The starting design was a nanobody modelled against the hydrogenase maturation nickel metallochaperone HypA from Bacillota, with its CDR3 loop lying along a strand of the target. Every binding effect described here is a prediction drawn from computed structures, and nothing was measured.

Target sequence: MHEGAVCTEIIDIVSRAAAANDIRKVDEIILSVGPYSCLNPGQLNFYFEVAREGTCMAQASILVERDEALTGVSQMYIREIRGE

Starting nanobody: QVQLVETGGGLVQAGGSLRLSCAASGNISSFNSMGWYRQAPGKQRELVAAIKSDGSIEYADSVQGRFTISRDNAKNAVYLQMNSLTPEDTAVYFCNARKVKKGKRFRIGWYWGQGTQVTVSS

Structure prediction before any mutation:
């Protein structure tokens, strides 16, 4: 699993969702991750803090939550975003 | 707590058809959209089709004209009719529901099923 690629996907998904709903500022992104994922939250946030600049997510943080129901290798998804 | 359960996947020959079903444990009329995403090995999860609460429908370009999404509120279910299948349609197909709450603070939630495998052989 490459955290940079995951970060790019997160930005794409959130940007499209925000645009579709006329949302200008996202402040929280909740990512659900399975127990068998090798995702490193620290490395993900490292990429995100650089890539988020100039986006509606510029002030956002990614919160990683475990979801035991995600039994596939490297399974993850955006569960929720929040903002103003 | 929303649960989504997909059925109808399987193995099919190229040119064939499959119908996927997604049963929801909650009232599907409360969602802003429901639909289908797919993920092939080594690829990102991509939108296939979505139907919004107002009845409007969106398809990925790659499935336009071959796939049809429909909703049955009485059965609390969403369906995907897949025709003219090709090996490129091989993927795990996920049912998805999206709920948007707007107010002083917005929230957008995504709810996912566990997925059903669709394999299209040449």
């Amino acid at each position: 699993m490459h955290e940079g690629a995951v970060c790019t996907e997160i930005i794409d998904i959130v940007s499209r969702a925000a645009a579709a709903n006329d949302i200008r500022k996202v402040d929280e992104i909740i990512l659900s991750v399975g127990p068998y994922s090798c995702l490193n939250p620290g490395q993900l946030n490292f990429y995100f803090e650089v890539a988020r600049e100039g986006t509606c997510m510029a002030q956002a943080s990614i919160l990683v939550e475990r979801d035991e129901a995600l039994t596939g290798v490297s399974q993850m998804y955006i569960r929720e975003i929040r903002g103003e | 707590q929303v649960q989504l359960v997909e059925t109808g996947g399987g193995l099919v020959q190229a040119g064939g058809s499959l119908r996927l079903s997604c049963a929801a444990s909650g009232n599907i009329s409360s969602f802003n959209s429901m639909g289908w995403y797919r993920q092939a090995p080594g690829k990102q999860r991509e939108l296939v089709a979505a139907i919004k609460s107002d009845g409007s429908i969106e398809y990925a370009d790659s499935v336009q004209g071959r796939f049809t999404i429909s909703r049955d509120n009485a059965k609390n279910a969403v369906y995907l009719q897949m025709n003219s299948l090709t090996p490129e349609d091989t993927a795990v197909y996920f049912c998805n529901a999206r709920k948007v709450k707007k107010g002083k603070r917005f929230r957008i939630g995504w709810y996912w099923g566990q997925g059903t495998q669709v394999t299209v052989s040449s």

Residues are numbered sequentially along each chain, without an antibody numbering scheme. The binder's Phe106, Ile108 and Trp110 made backbone hydrogen bonds to the target's Gly83, Ile81 and Arg79, much as neighbouring strands do in a sheet. Their side chains covered a largely nonpolar surface that included the target's Ala17, Ile23 and Ile81. The binder's Arg105 and Arg107 formed salt bridges with the target's Asp27 and Glu80. Each round mutated the parent, meaning the best design so far, and was compared with it.

Round 1 combined I108W and W110V, for a large predicted loss. No reliable binding pose emerged. Tryptophan may have crowded the target's Ala17 and Ile23, or valine may have covered too little around its Ile78; the pair could not distinguish these explanations.

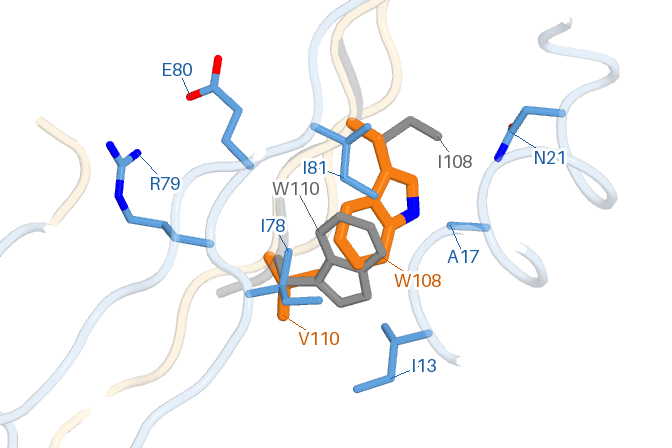
I108W and W110V near the target's Ala17, Ile78 and Ile81, with old side chains gray, new ones orange and target residues blue. Only one of the repeated predictions is pictured each time, with dashes for its possible hydrogen bonds; a bond that most other predictions lack is treated as absent in the text.

In round 2, V100M with R105I was predicted to be severely damaging. Methionine touched the target's Asn21 as valine had, but uncharged isoleucine could not replace the salt bridge to its Asp27. The binder's Lys102 and Phe106 also lost contacts.

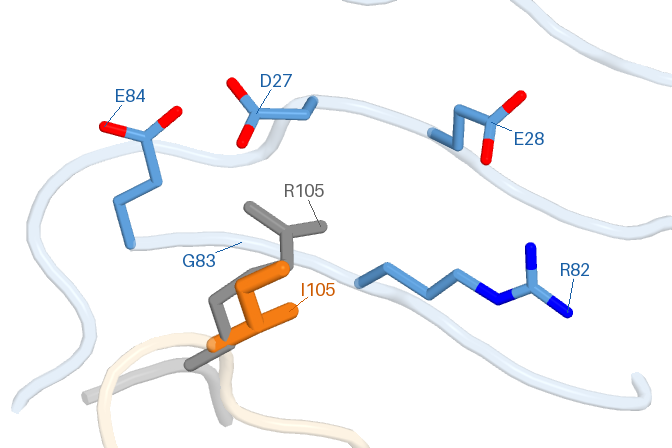
R105I with the target's Asp27, Glu28 and Gly83.

K102S and F106L, in round 3, came out behind in the prediction. The short serine lost lysine's hydrogen bond to the backbone of the target's Asn21. Leucine kept the backbone bond to the target's Gly83 but packed only against Ile23, a fraction of what the ring had covered.

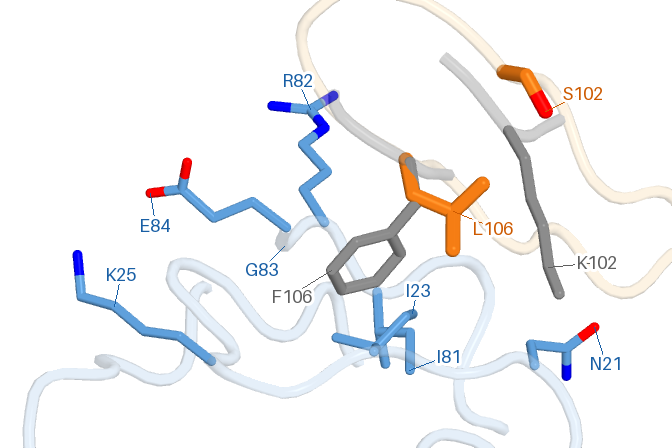
K102S and F106L near the target's Asn21, Ile23 and Gly83.

Round 4 paired K102L with I108H and gave a large predicted loss, with no dependable pose. Leucine has no side-chain hydrogen-bond donor for the target's Asn21, and histidine brings a polar ring to a mostly nonpolar site. Either could have contributed.

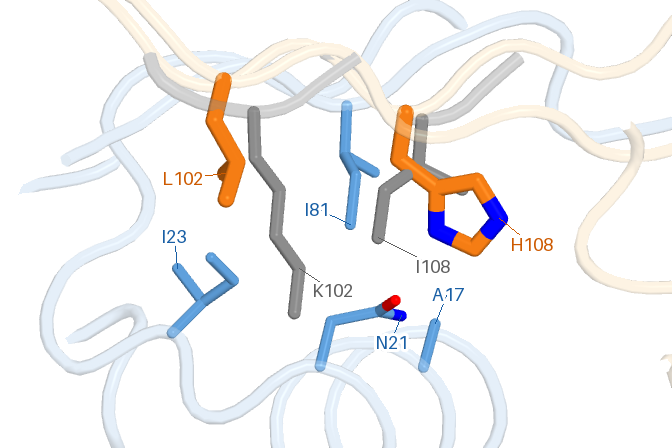
K102L and I108H beside the target's Ala17, Asn21 and Ile23.

F106Y and I108F fell far behind in the prediction for round 5. The complex could not be modelled with confidence. Both side chains had grown, so crowding around the target's Ile23 and Ile81, which both original residues touched, was plausible.

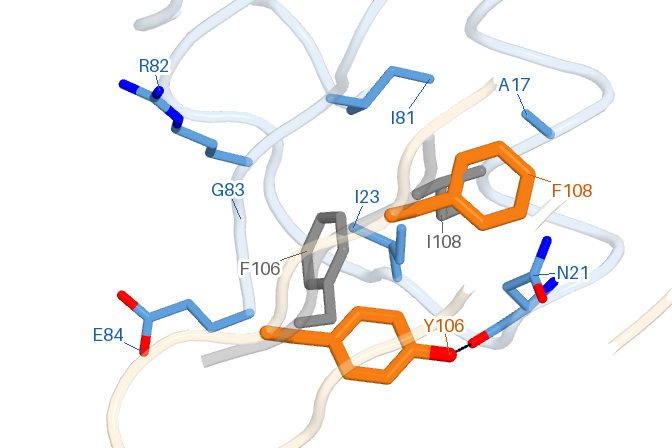
F106Y and I108F around the target's Ile23 and Ile81.

Round 6 tried F106L with R107A, which was predicted to be highly damaging and left the pose uncertain. Alanine removed the charge that had paired with the target's Glu80. Since F106L had retained a pose in round 3, suspicion fell on the missing arginine, although it was not tested alone.

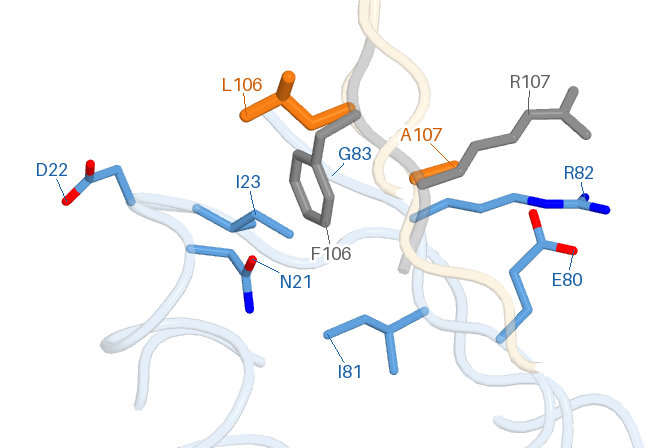
F106L and R107A with the target's Ile23, Glu80 and Arg82.

R105Q alone, in round 7, was a predicted loss. Glutamine rested against the target's Arg82 and gave up the Asp27 salt bridge, while the binder's Lys102 and Phe106 again shed contacts. In this parent, the positive charge seemed to help hold the loop in place.

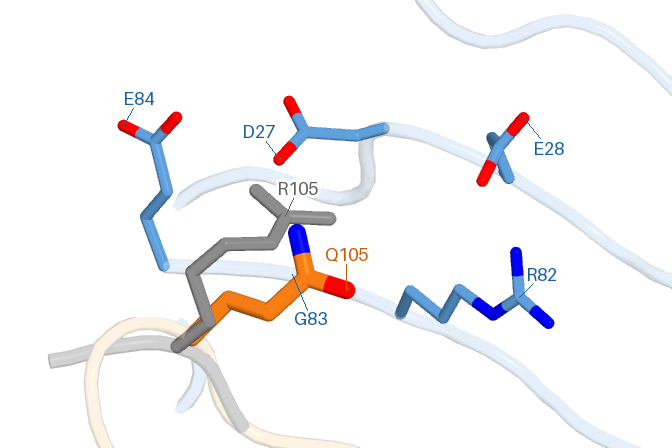
R105Q near the target's Asp27 and Arg82.

Round 8's mutation, I108M, was predicted to be damaging. Methionine preserved the backbone bond and the packing on the target's Ala17, Asn21 and Ile81, but missed Ile23. An unbranched, flexible chain apparently fitted less well despite being hydrophobic.

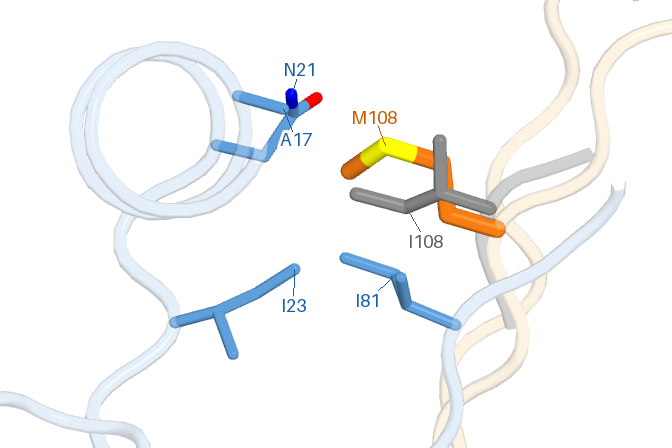
I108M among the target's Ala17, Asn21, Ile23 and Ile81.

In round 9, W110L came out ahead in the prediction and became the parent. Leucine left the target's Ala17 but packed along Ile78 to Ile81, keeping the backbone bond to Arg79. The binder's framework residues Tyr37, Gln44 and Arg45 gained contacts with the target's Ile13, Thr8 and Glu9, respectively. The smaller side chain may have let the nanobody's body settle against the helix, outweighing contacts lost by its Lys102 and Phe106.

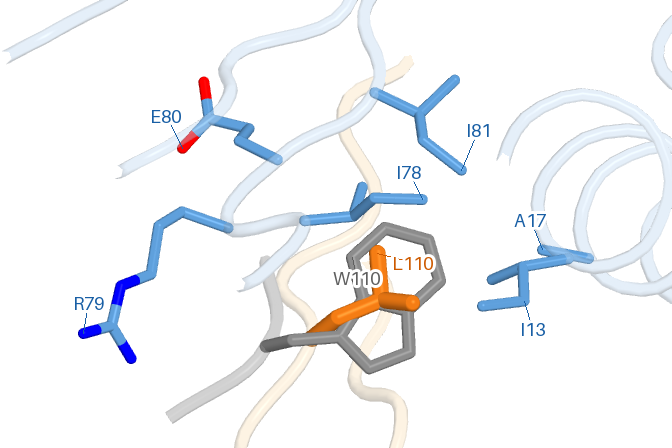
W110L with the target's Ile13, Ala17, Ile78 and Ile81.

F106L with G109Q was predicted to be tolerated in round 10, and the parent stayed. In this parent, Phe106 packed only on the target's Ile23 and Glu84, so leucine, which kept Ile23, had little to lose. Glutamine reached the target's Glu80, whose salt bridge with the binder's Lys101 disappeared.

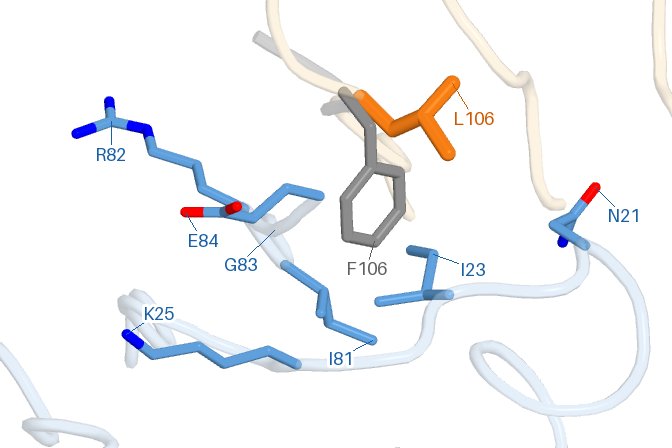
F106L beside the target's Ile23, Gly83 and Glu84.

Round 11 brought F106S and L110I, a predicted loss. Both backbone bonds survived, and serine still touched the target's Ile23. Isoleucine, however, lost leucine's packing along the strand, and the binder's Tyr37 and Gln44 lost helix contacts. Branching nearer the backbone may have suited position 110 poorly, though the serine could have shared the blame.

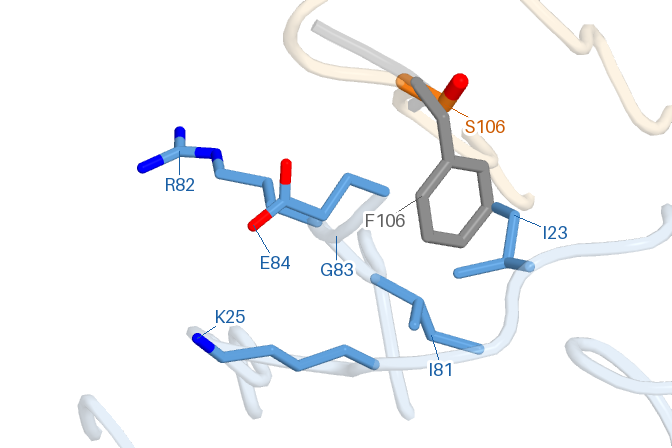
F106S near the target's Ile23 and Gly83.

The round 12 pair, I108F and L110Q, came out far behind in the prediction, without a credible pose. It put a rigid ring in the position facing the target's Ala17 and a polar amide in the one facing its Ile78, potentially disturbing neighbouring anchors.

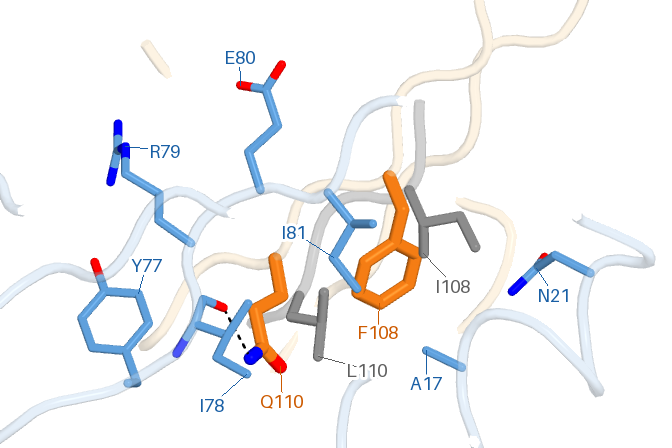
I108F and L110Q with the target's Ala17, Ile78 and Ile81.

R105S and F106M left the prediction about level in round 13 and were not kept. Methionine held the target's Ile23 and the Gly83 backbone bond, while serine surrendered salt bridges to its Asp27 and Glu28. The contacts did not explain why this cost so little, but Arg105 was evidently dispensable in this combination.

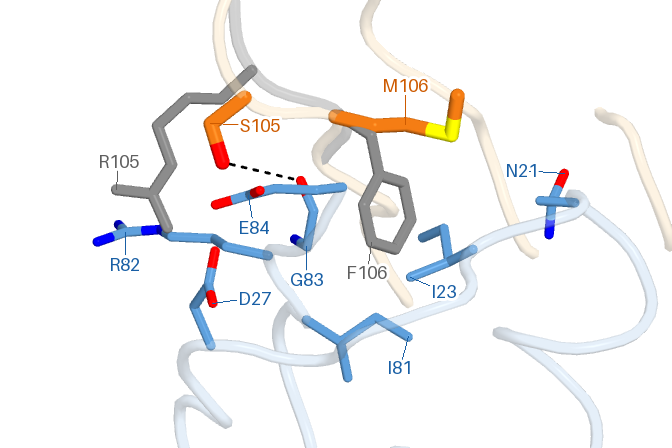
R105S and F106M near the target's Ile23, Asp27 and Gly83.

Round 14 introduced F106Y and I108Y, for a large predicted loss and no trustworthy pose. As in round 5, enlarged aromatic side chains at both positions may have been too much for the surface around the target's Ile23.

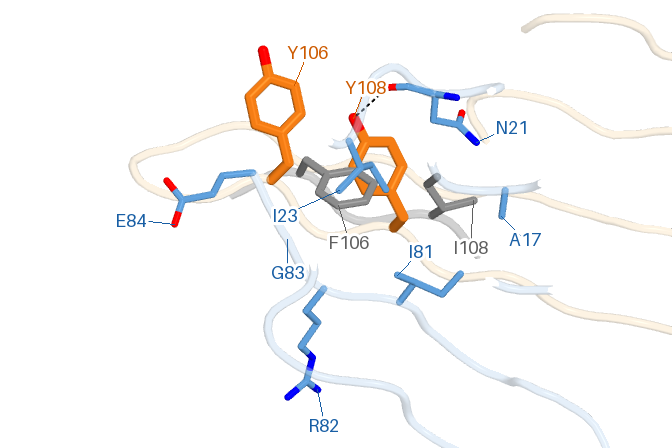
F106Y and I108Y around the target's Asn21, Ile23 and Ile81.

In round 15, R98Q with G109R was predicted to be advantageous, and both were carried forward. Glutamine only grazed the target's Ala17, where arginine had packed, and Asn21. Arg109 formed a salt bridge with the target's Glu80 as the binder's Lys101 lost its own. Better charge placement was a reasonable explanation, but neither mutation was isolated.

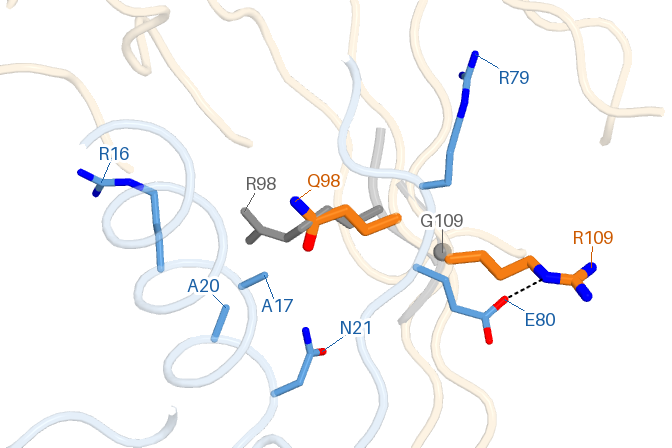
R98Q and G109R with the target's Ala17, Asn21 and Glu80.

I108Y by itself came out behind in the prediction for round 16. Tyrosine kept the backbone bond and gained packing on the target's Ile81 but lost Ile23, and the binder's Val100 left the target's Asn21. As with methionine, losing Ile23 accompanied a poorer result.

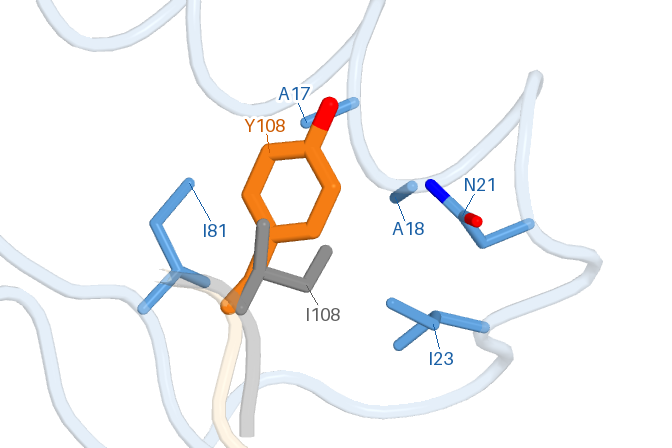
I108Y among the target's Ala17, Asn21, Ile23 and Ile81.

Round 17 combined S33V in CDR1 with I108L, a predicted gain that made this the new parent. Valine brushed the target's Ala20 and Asn21, where serine had made no steady contact. Leucine added the target's Ile81 while keeping Ala17, Asn21 and Ile23, suggesting a good fit, though the credit belonged to the pair. The binder's Gln98 and Lys102 gained hydrogen bonds to the target's Asn21, while its Val100 and Leu110 lost some packing.

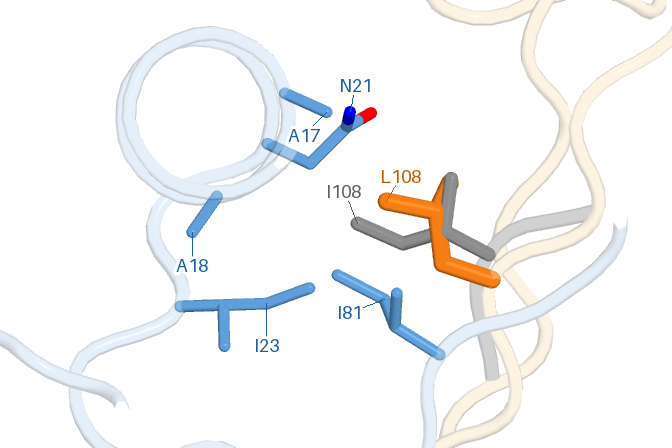
I108L among the target's Ala17, Asn21, Ile23 and Ile81.

Q98L with L110F, in round 18, was predicted to be damaging. Phenylalanine touched more of the target, adding Ile13, Ala17 and Ile81. Yet Leu98 could not hydrogen-bond to the target's Asn21, the binder's Lys102 lost its bond there too, and its Arg105 lost a salt bridge to the target's Glu84. Broader packing apparently did not compensate.

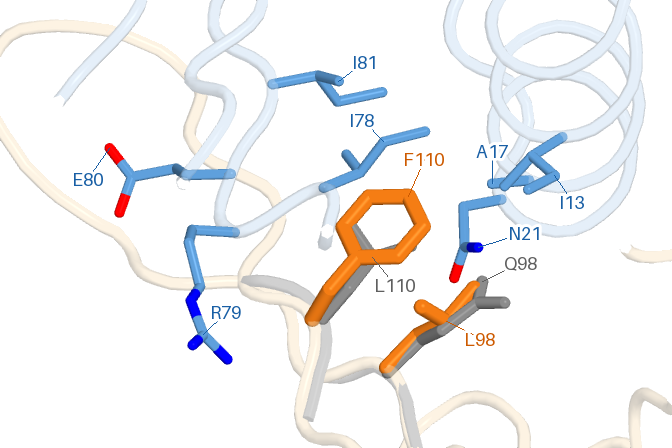
Q98L and L110F with the target's Ile13, Ala17, Asn21 and Ile81.

The best design overall came from round 17 and carried S33V, R98Q, I108L, G109R and W110L. It came out far ahead of the start in the prediction, with a confidently modelled interface.

Final nanobody: QVQLVETGGGLVQAGGSLRLSCAASGNISSFNVMGWYRQAPGKQRELVAAIKSDGSIEYADSVQGRFTISRDNAKNAVYLQMNSLTPEDTAVYFCNAQKVKKGKRFRLRLYWGQGTQVTVSS

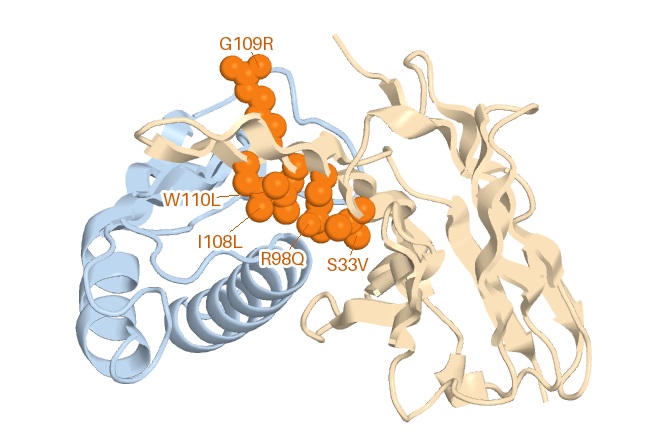
The whole final complex, with the target pale blue, the binder pale orange and side chains that differ from the start as orange spheres.

For this target, the predictions favored a CDR3 whose positions 106, 108 and 110 paired backbone to backbone with the target's Gly83, Ile81 and Arg79. Position 108 suited a branched aliphatic residue, leucine or isoleucine, reaching the target's Ala17 and Ile23; methionine and every ring tried there fared worse. Position 110 favored leucine over tryptophan, perhaps because it let the binder's framework meet the helix around the target's Glu9 and Ile13. Position 106 retained phenylalanine, although leucine and methionine were tolerated in some combinations.

Around that core, the predictions favored arginines at binder positions 107 and 109 facing the target's Glu80, and hydrogen-bond donors at 98 and 102 for its Asn21. Arginine at 105 complemented the acidic patch around the target's Asp27, with a value that depended on context. They argued against enlarging positions 106 and 108 together, and against assuming that more packing would repay lost polar bonds.